Building a nanobody around a glutamine on a YegP family protein

A glutamine in a loop of this target sat in the middle of the binding site, ringed by polar side chains from the nanobody's CDR2. The target was a YegP family protein from the Bacteroidota/Chlorobiota group, and the binder was mutated step by step, each variant being compared with its parent, the best design so far. All structures and outcomes here are computational predictions, untested by experiment.

Target: MKNPKFQIYTGANKKVYFRLKSGNGQVVLQSQGYKTKAGAKAGVASVKTHARSVKNFDVKQSKNGKYHFNLISKNKQIVGSSQMYTEKRGCNNGMGAVKKNASSKIEDLT

Starting nanobody: QVQLVESGGGLVQVGGSLRLSCVVSGSIFDISDVGWYRQAPGKRREMVADITRNGDISYAGSVKGRFTISRDNAKKTSYLQMNNVKPEDTGVYYCRLDRFGDYWGQGTQVTVSS

Numbering runs sequentially along each chain, without an antibody scheme. The glutamine was the target's Gln32. Mutations always refer to the binder.

The first step was D56N in CDR2, where Asp56 hydrogen bonded to the target's Gln32. The binder's predicted hold on the target was essentially unchanged, and the parent stayed. Asn56 only grazed Gln32, so that bond seemed dispensable on its own.

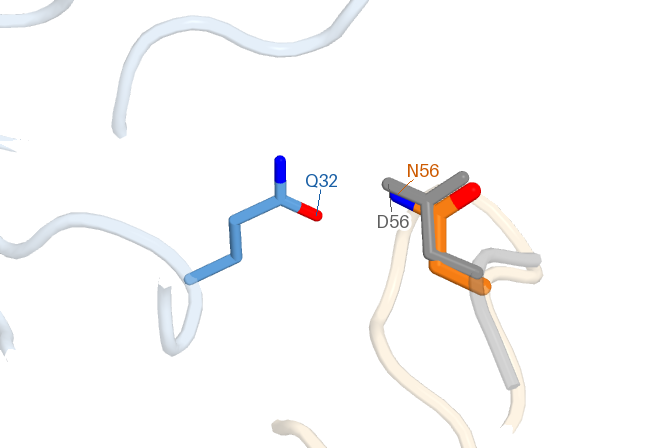
D56N beside Gln32, with the old side chain gray, the new one orange and target residues blue. In every panel, a dashed line is a polar contact in that particular model; the description keeps to bonds found in a majority of the models.

T52H replaced a CDR2 threonine that both packed against the target's Gln32 and hydrogen bonded to it. With histidine there, the predicted complex was far weaker. No reliable pose emerged, but an imidazole ring may be too bulky for a spot so close to the glutamine.

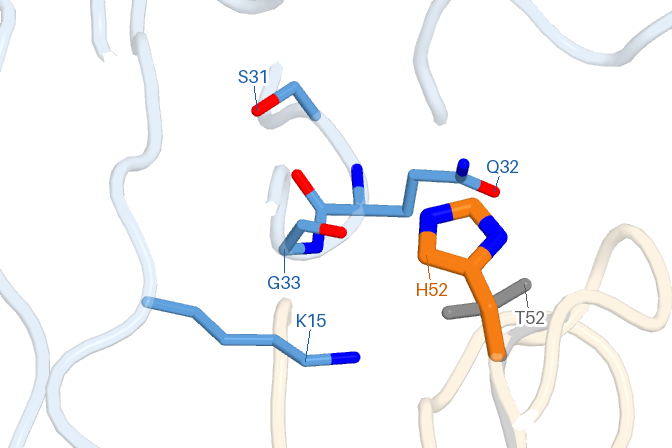
T52H laid onto the parent's pose, near the target's Lys15, Ser31, Gln32 and Gly33.

F100W changed a CDR3 phenylalanine that rested on the target's Val27 and Gln30. Predicted engagement strengthened, and this variant became the parent. Trp100 kept those contacts, spread onto Leu29 and Ser81 through Gln83, and hydrogen bonded to the backbone of Ser81 and Ser82. The indole probably helped by pairing a broad packing surface with a hydrogen bond donor.

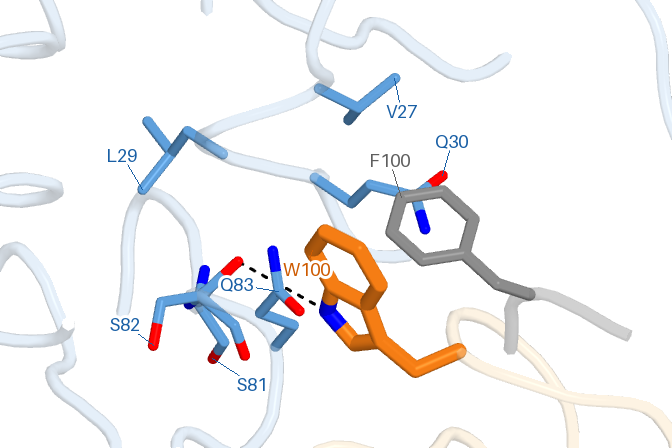
F100W among the target's Val27, Leu29, Gln30, Ser81, Ser82 and Gln83.

Next came N54Y in CDR2. Asn54 hydrogen bonded to the target's Gln32 and the backbone of Ile78, and packed on Gln77 and Ile78. Against the parent, the variant was predicted to be a much weaker binder and could not be placed with confidence. Tyrosine presumably could not reproduce the short amide's bridge across the site.

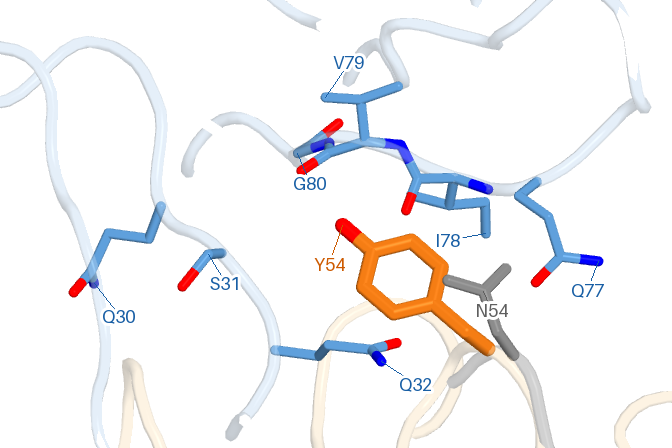
N54Y laid onto the parent's pose, near the target's Gln32, Gln77 and Ile78.

D50L and I57T were made together. Asp50 formed a salt bridge with the target's Lys15, while the backbone of Ile57 hydrogen bonded to Lys35. Computed binding fell far below the parent's, with no dependable pose. The lost charge pair is the likelier cause, since threonine retains the same backbone, but the mutations were not separated.

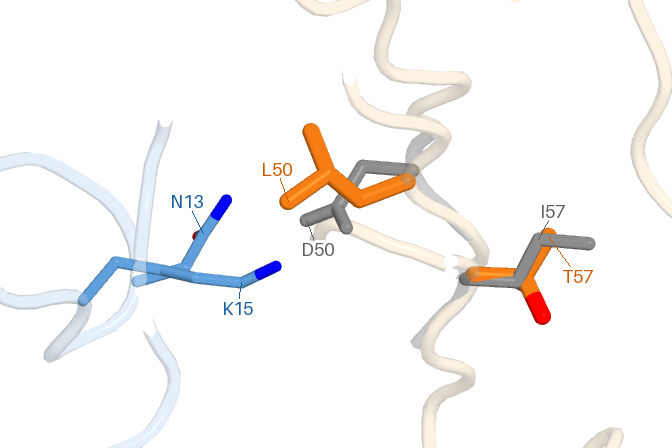
D50L and I57T laid onto the parent's pose, with the target's Asn13 and Lys15.

The following step paired S27N, at a CDR1 serine touching the target's Met84, with W100D, at the tryptophan lying across Val27, Gln30 and Ser81 through Gln83. The modelled hold was weaker. Asn27 kept Met84 and added Ser62, whereas Asp100 merely brushed Gln30. A short carboxylate probably left the ring's patch uncovered, though Asn27 may have contributed.

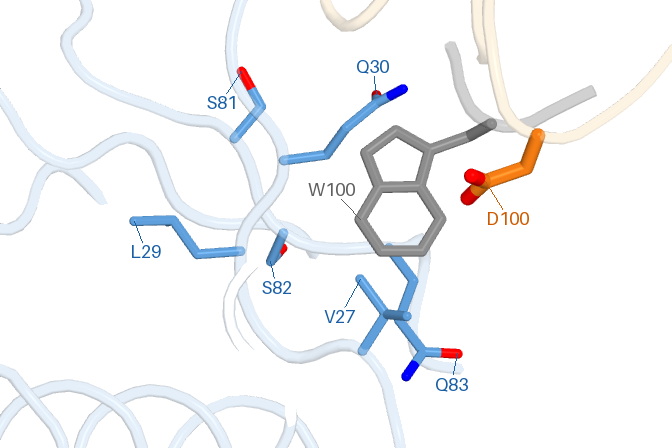
W100D with the target's Val27, Leu29, Gln30 and Ser81 through Gln83.

D56N, at the aspartate bonded to the target's Gln32, then returned alongside W100E, at the same broadly packed tryptophan. The predicted complex was weaker. Glu100 found a salt bridge with the target's Arg19 but gave up the indole's contacts. Since D56N alone had been neutral, the charge pair was apparently a poor trade for the ring.

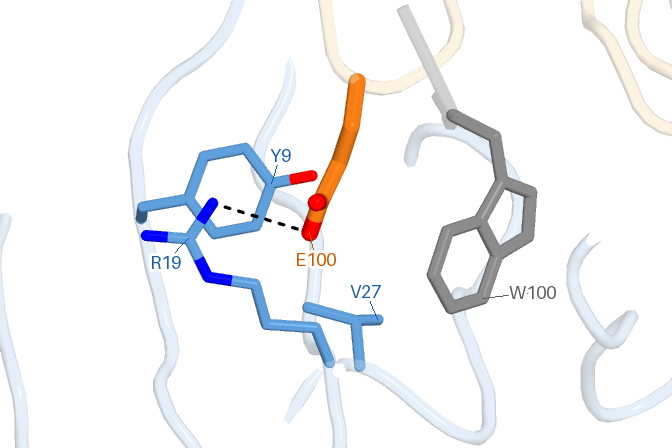
W100E with the parent laid onto the new pose, near the target's Tyr9, Arg19 and Val27.

S27T added a methyl group to the serine beside the target's Met84. Predicted engagement waned. Thr27 touched Ser62 instead of Met84, a small shift that does not clearly explain the decline.

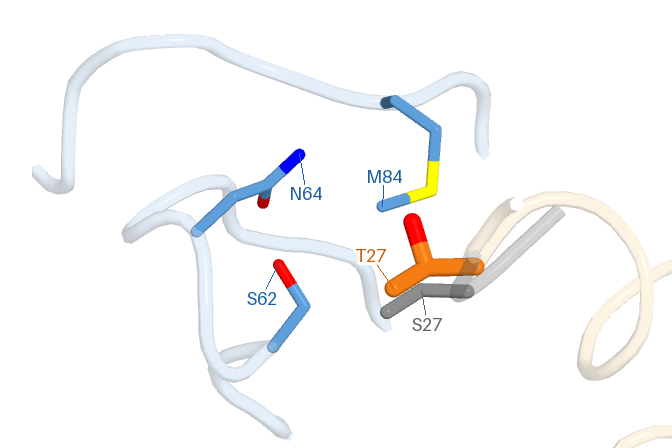
S27T near the target's Ser62, Asn64 and Met84.

R53Q and N54G altered neighbors in CDR2. Arg53 hydrogen bonded to the target's Ser81 and the Ser31 backbone, and Asn54 linked Gln32 with Ile78. The variant was predicted to be a far weaker binder, and its placement was uncertain. Glutamine lacks arginine's reach and glycine has no side chain to bond with, so either could have been responsible.

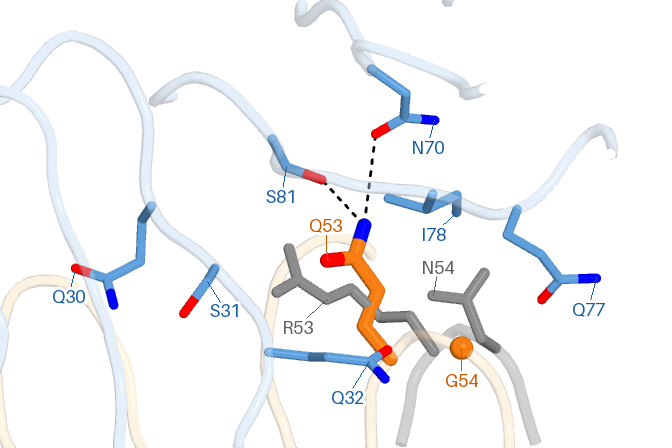
R53Q and N54G near the target's Ser31, Gln32, Gln77, Ile78 and Ser81.

R99I and W100L put aliphatic residues into CDR3. Arg99 had packed on the target's Tyr17 and hydrogen bonded to Gln30 and the Ser31 backbone, next to Trp100 and its bonds to Ser81 and Ser82. Computed binding was far weaker than the parent's. Ile99 touched only Gln30, and Leu100 only Gln30 and Gln83. Hydrophobic bulk seemed no substitute for a polar ring, although the branched isoleucine may also have fitted poorly.

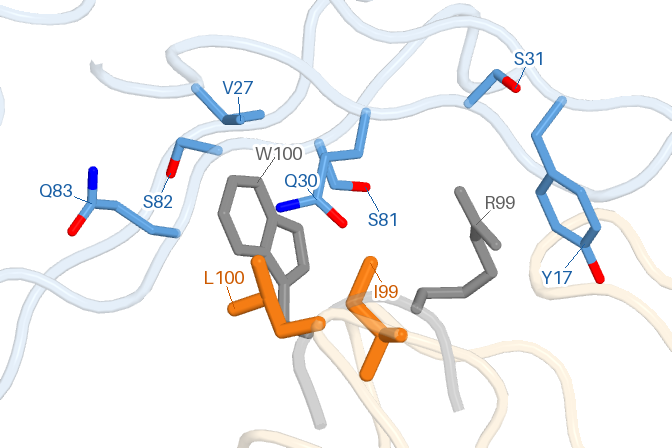
R99I and W100L with the target's Tyr17, Val27, Gln30, Ser31 and Ser81 through Gln83.

R99G removed that arginine's side chain, which lay against the target's Tyr17 and reached the Ser31 backbone. The predicted hold was stronger, making this the new parent. Gly99 itself hardly met Gln30, but the binder's Arg53 gained hydrogen bonds to that glutamine, and Trp100 extended to the target's Val28. The extra room or flexibility may have let these residues settle better.

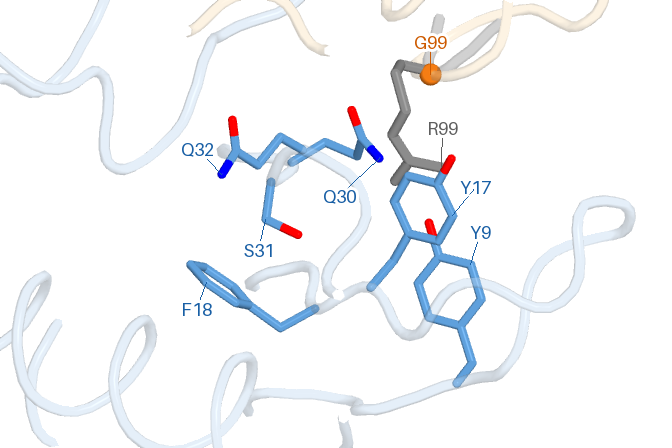
R99G near the target's Tyr17, Gln30, Ser31 and Gln32.

S58D changed a serine that hydrogen bonded to the target's Lys15. The modelled complex was about as tight as before, so the parent was kept. Asp58 made a salt bridge with Lys15 and packed on Lys35, while hydrogen bonding to Gln30 passed from the binder's Arg53 to its CDR3 backbone. With Asp50 already paired to Lys15, another acid perhaps had little to add.

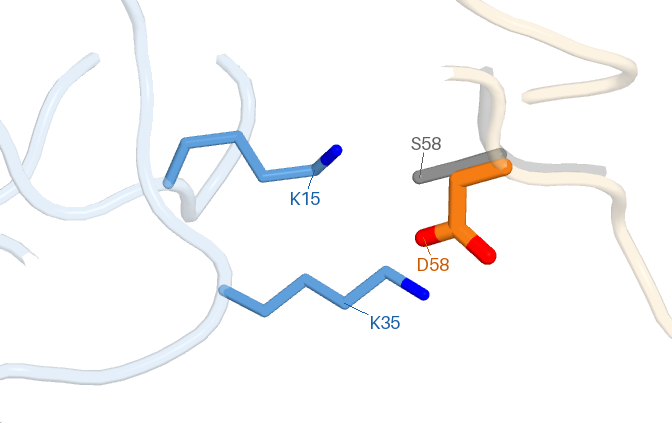
S58D beside the target's Lys15 and Lys35.

R53L was then combined with W100F. Arg53 bonded to the target's Gln30, Ser31 and Ser81 and packed on Gln32 and Ile78, while Trp100 covered Val27 through Gln30 and Ser81 through Gln83. Predicted engagement dropped sharply. Leu53 retained only Ile78, and Phe100 kept much of the packing but no hydrogen bonds. Both positions had lost their donors, which probably mattered in a site lined with backbone carbonyls.

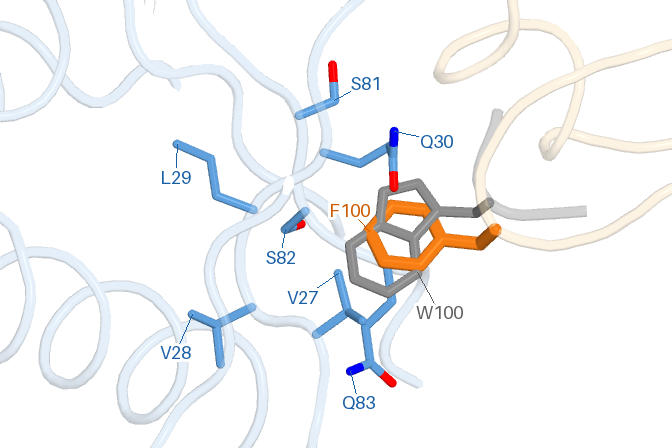
W100F with the target's Val27 through Gln30 and Ser81 through Gln83.

D98V and W100Y came next. Asp98 only packed on the target's Asn13, and Trp100 still spanned its patch, bonded to the Ser81 and Ser82 backbone. This variant was predicted to be the stronger binder and became the parent. Val98 packed on Asn13 and Tyr17. Tyr100 covered less surface but hydrogen bonded to the backbone of Gln30, Ser81 and Gln83, and the binder's main chain at positions 99 and 100 bonded to Gln30. Nonpolar contact with Tyr17 and a well-placed hydroxyl could both have helped, so neither mutation takes sole credit.

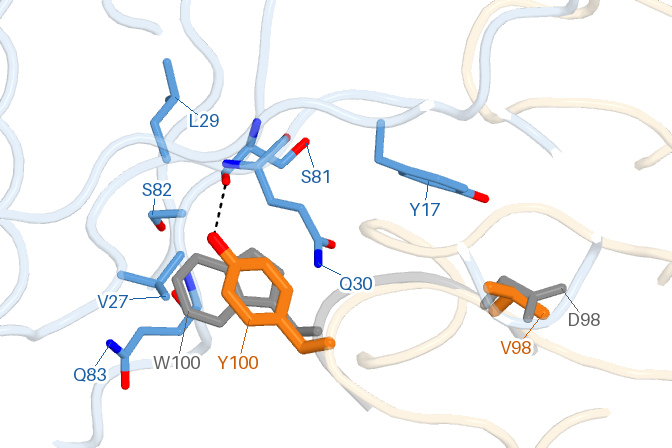
D98V and W100Y with the target's Tyr17, Val27, Gln30 and Ser81 through Gln83.

G99R restored arginine where the glycine backbone now bonded to the target's Gln30. Computed binding was much weaker than the parent's. Arg99 packed on Gln30 and reached the Ser82 backbone, but the main-chain bonds from positions 99 and 100 to Gln30 disappeared, as did the Val98 contact with Asn13. A large side chain here likely kept the loop from lying close.

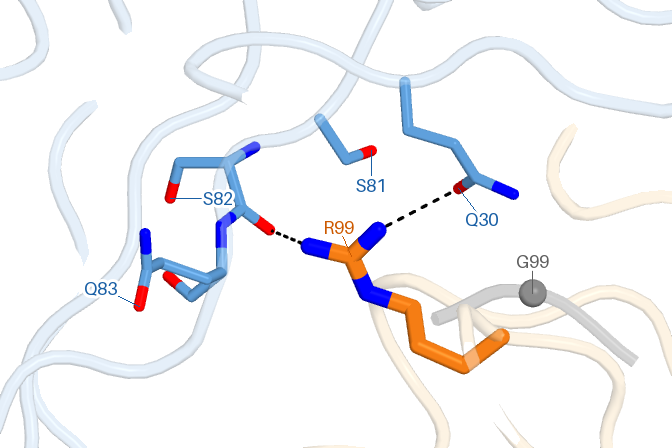
G99R near the target's Gln30, Ser81, Ser82 and Gln83.

S58L revisited the serine bonded to the target's Lys15. The predicted hold was weaker. Leu58 lost that bond and just skimmed Lys35. Given that aspartate had been tolerated, this position seemed to need an oxygen to offer the lysine.

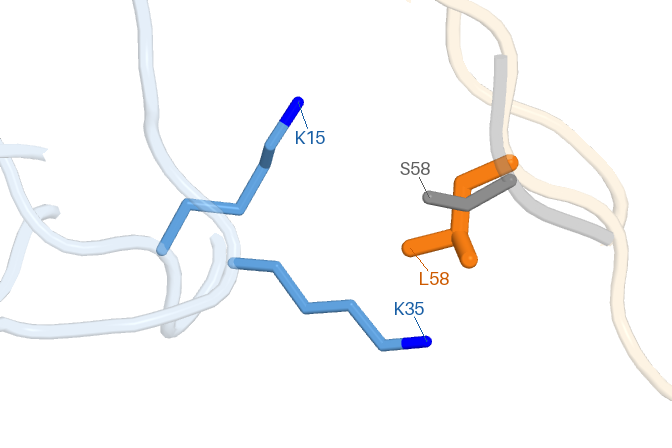
S58L beside the target's Lys15 and Lys35.

S27R and T52I changed the serine touching the target's Met84 and the threonine bonded to Gln32. The modelled complex was far weaker. Arg27 packed on Ser62 and Met84, and Ile52 on Lys15 and Gln32, but the binder's positions 52, 54 and 56 all lost hydrogen bonds to Gln32. Removing the threonine hydroxyl may have unsettled that network, although the share due to Arg27 is unknown.

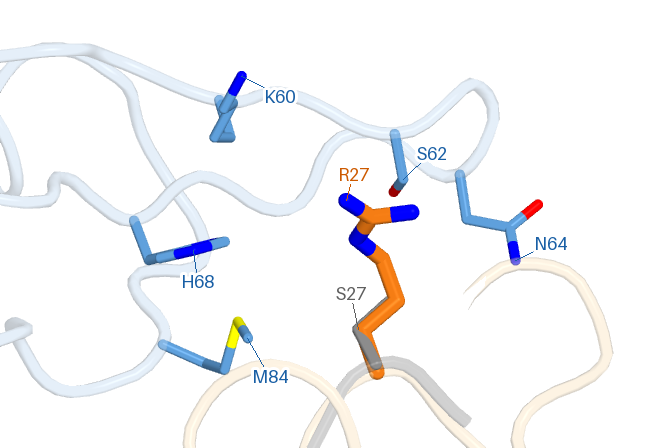
S27R near the target's Lys60, Ser62, Asn64, His68 and Met84.

The best design overall carried D98V, R99G and F100Y relative to the start, all in CDR3. It was predicted to bind far better than the starting nanobody, with a confidently modelled interface.

Final nanobody: QVQLVESGGGLVQVGGSLRLSCVVSGSIFDISDVGWYRQAPGKRREMVADITRNGDISYAGSVKGRFTISRDNAKKTSYLQMNNVKPEDTGVYYCRLVGYGDYWGQGTQVTVSS

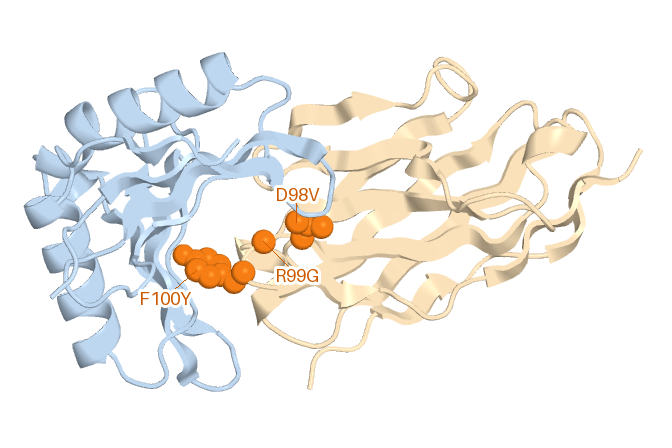
The final complex, with the target pale blue, the binder pale orange and side chains that differ from the start as orange spheres.

For this target, the predictions favored a polar CDR2: compact Thr52 and Asn54 bonding to the target's Gln32, Arg53 reaching Ser31 and Ser81, and Asp50 with serine or aspartate at 58 facing Lys15. Position 56 accepted an acid or an amide. In CDR1, Ser27 and Ile31 lay against the target's Met84, and Asp33 bonded to Tyr17 and Gly33. In CDR3, the predictions favored glycine at 99 and, at 100, an aromatic ring able to donate a hydrogen bond to the target backbone around Ser81. The best combination used tyrosine there, with valine at 98 against the target's Tyr17.

The predictions argued against rings at 52 or 54, leucine at 58, and a large side chain at 99. Designs with acids or leucine at 100, hydrophobic replacements at 50, 52 or 53, or anything larger than serine at 27 also fared worse, though most of that evidence came from paired mutations.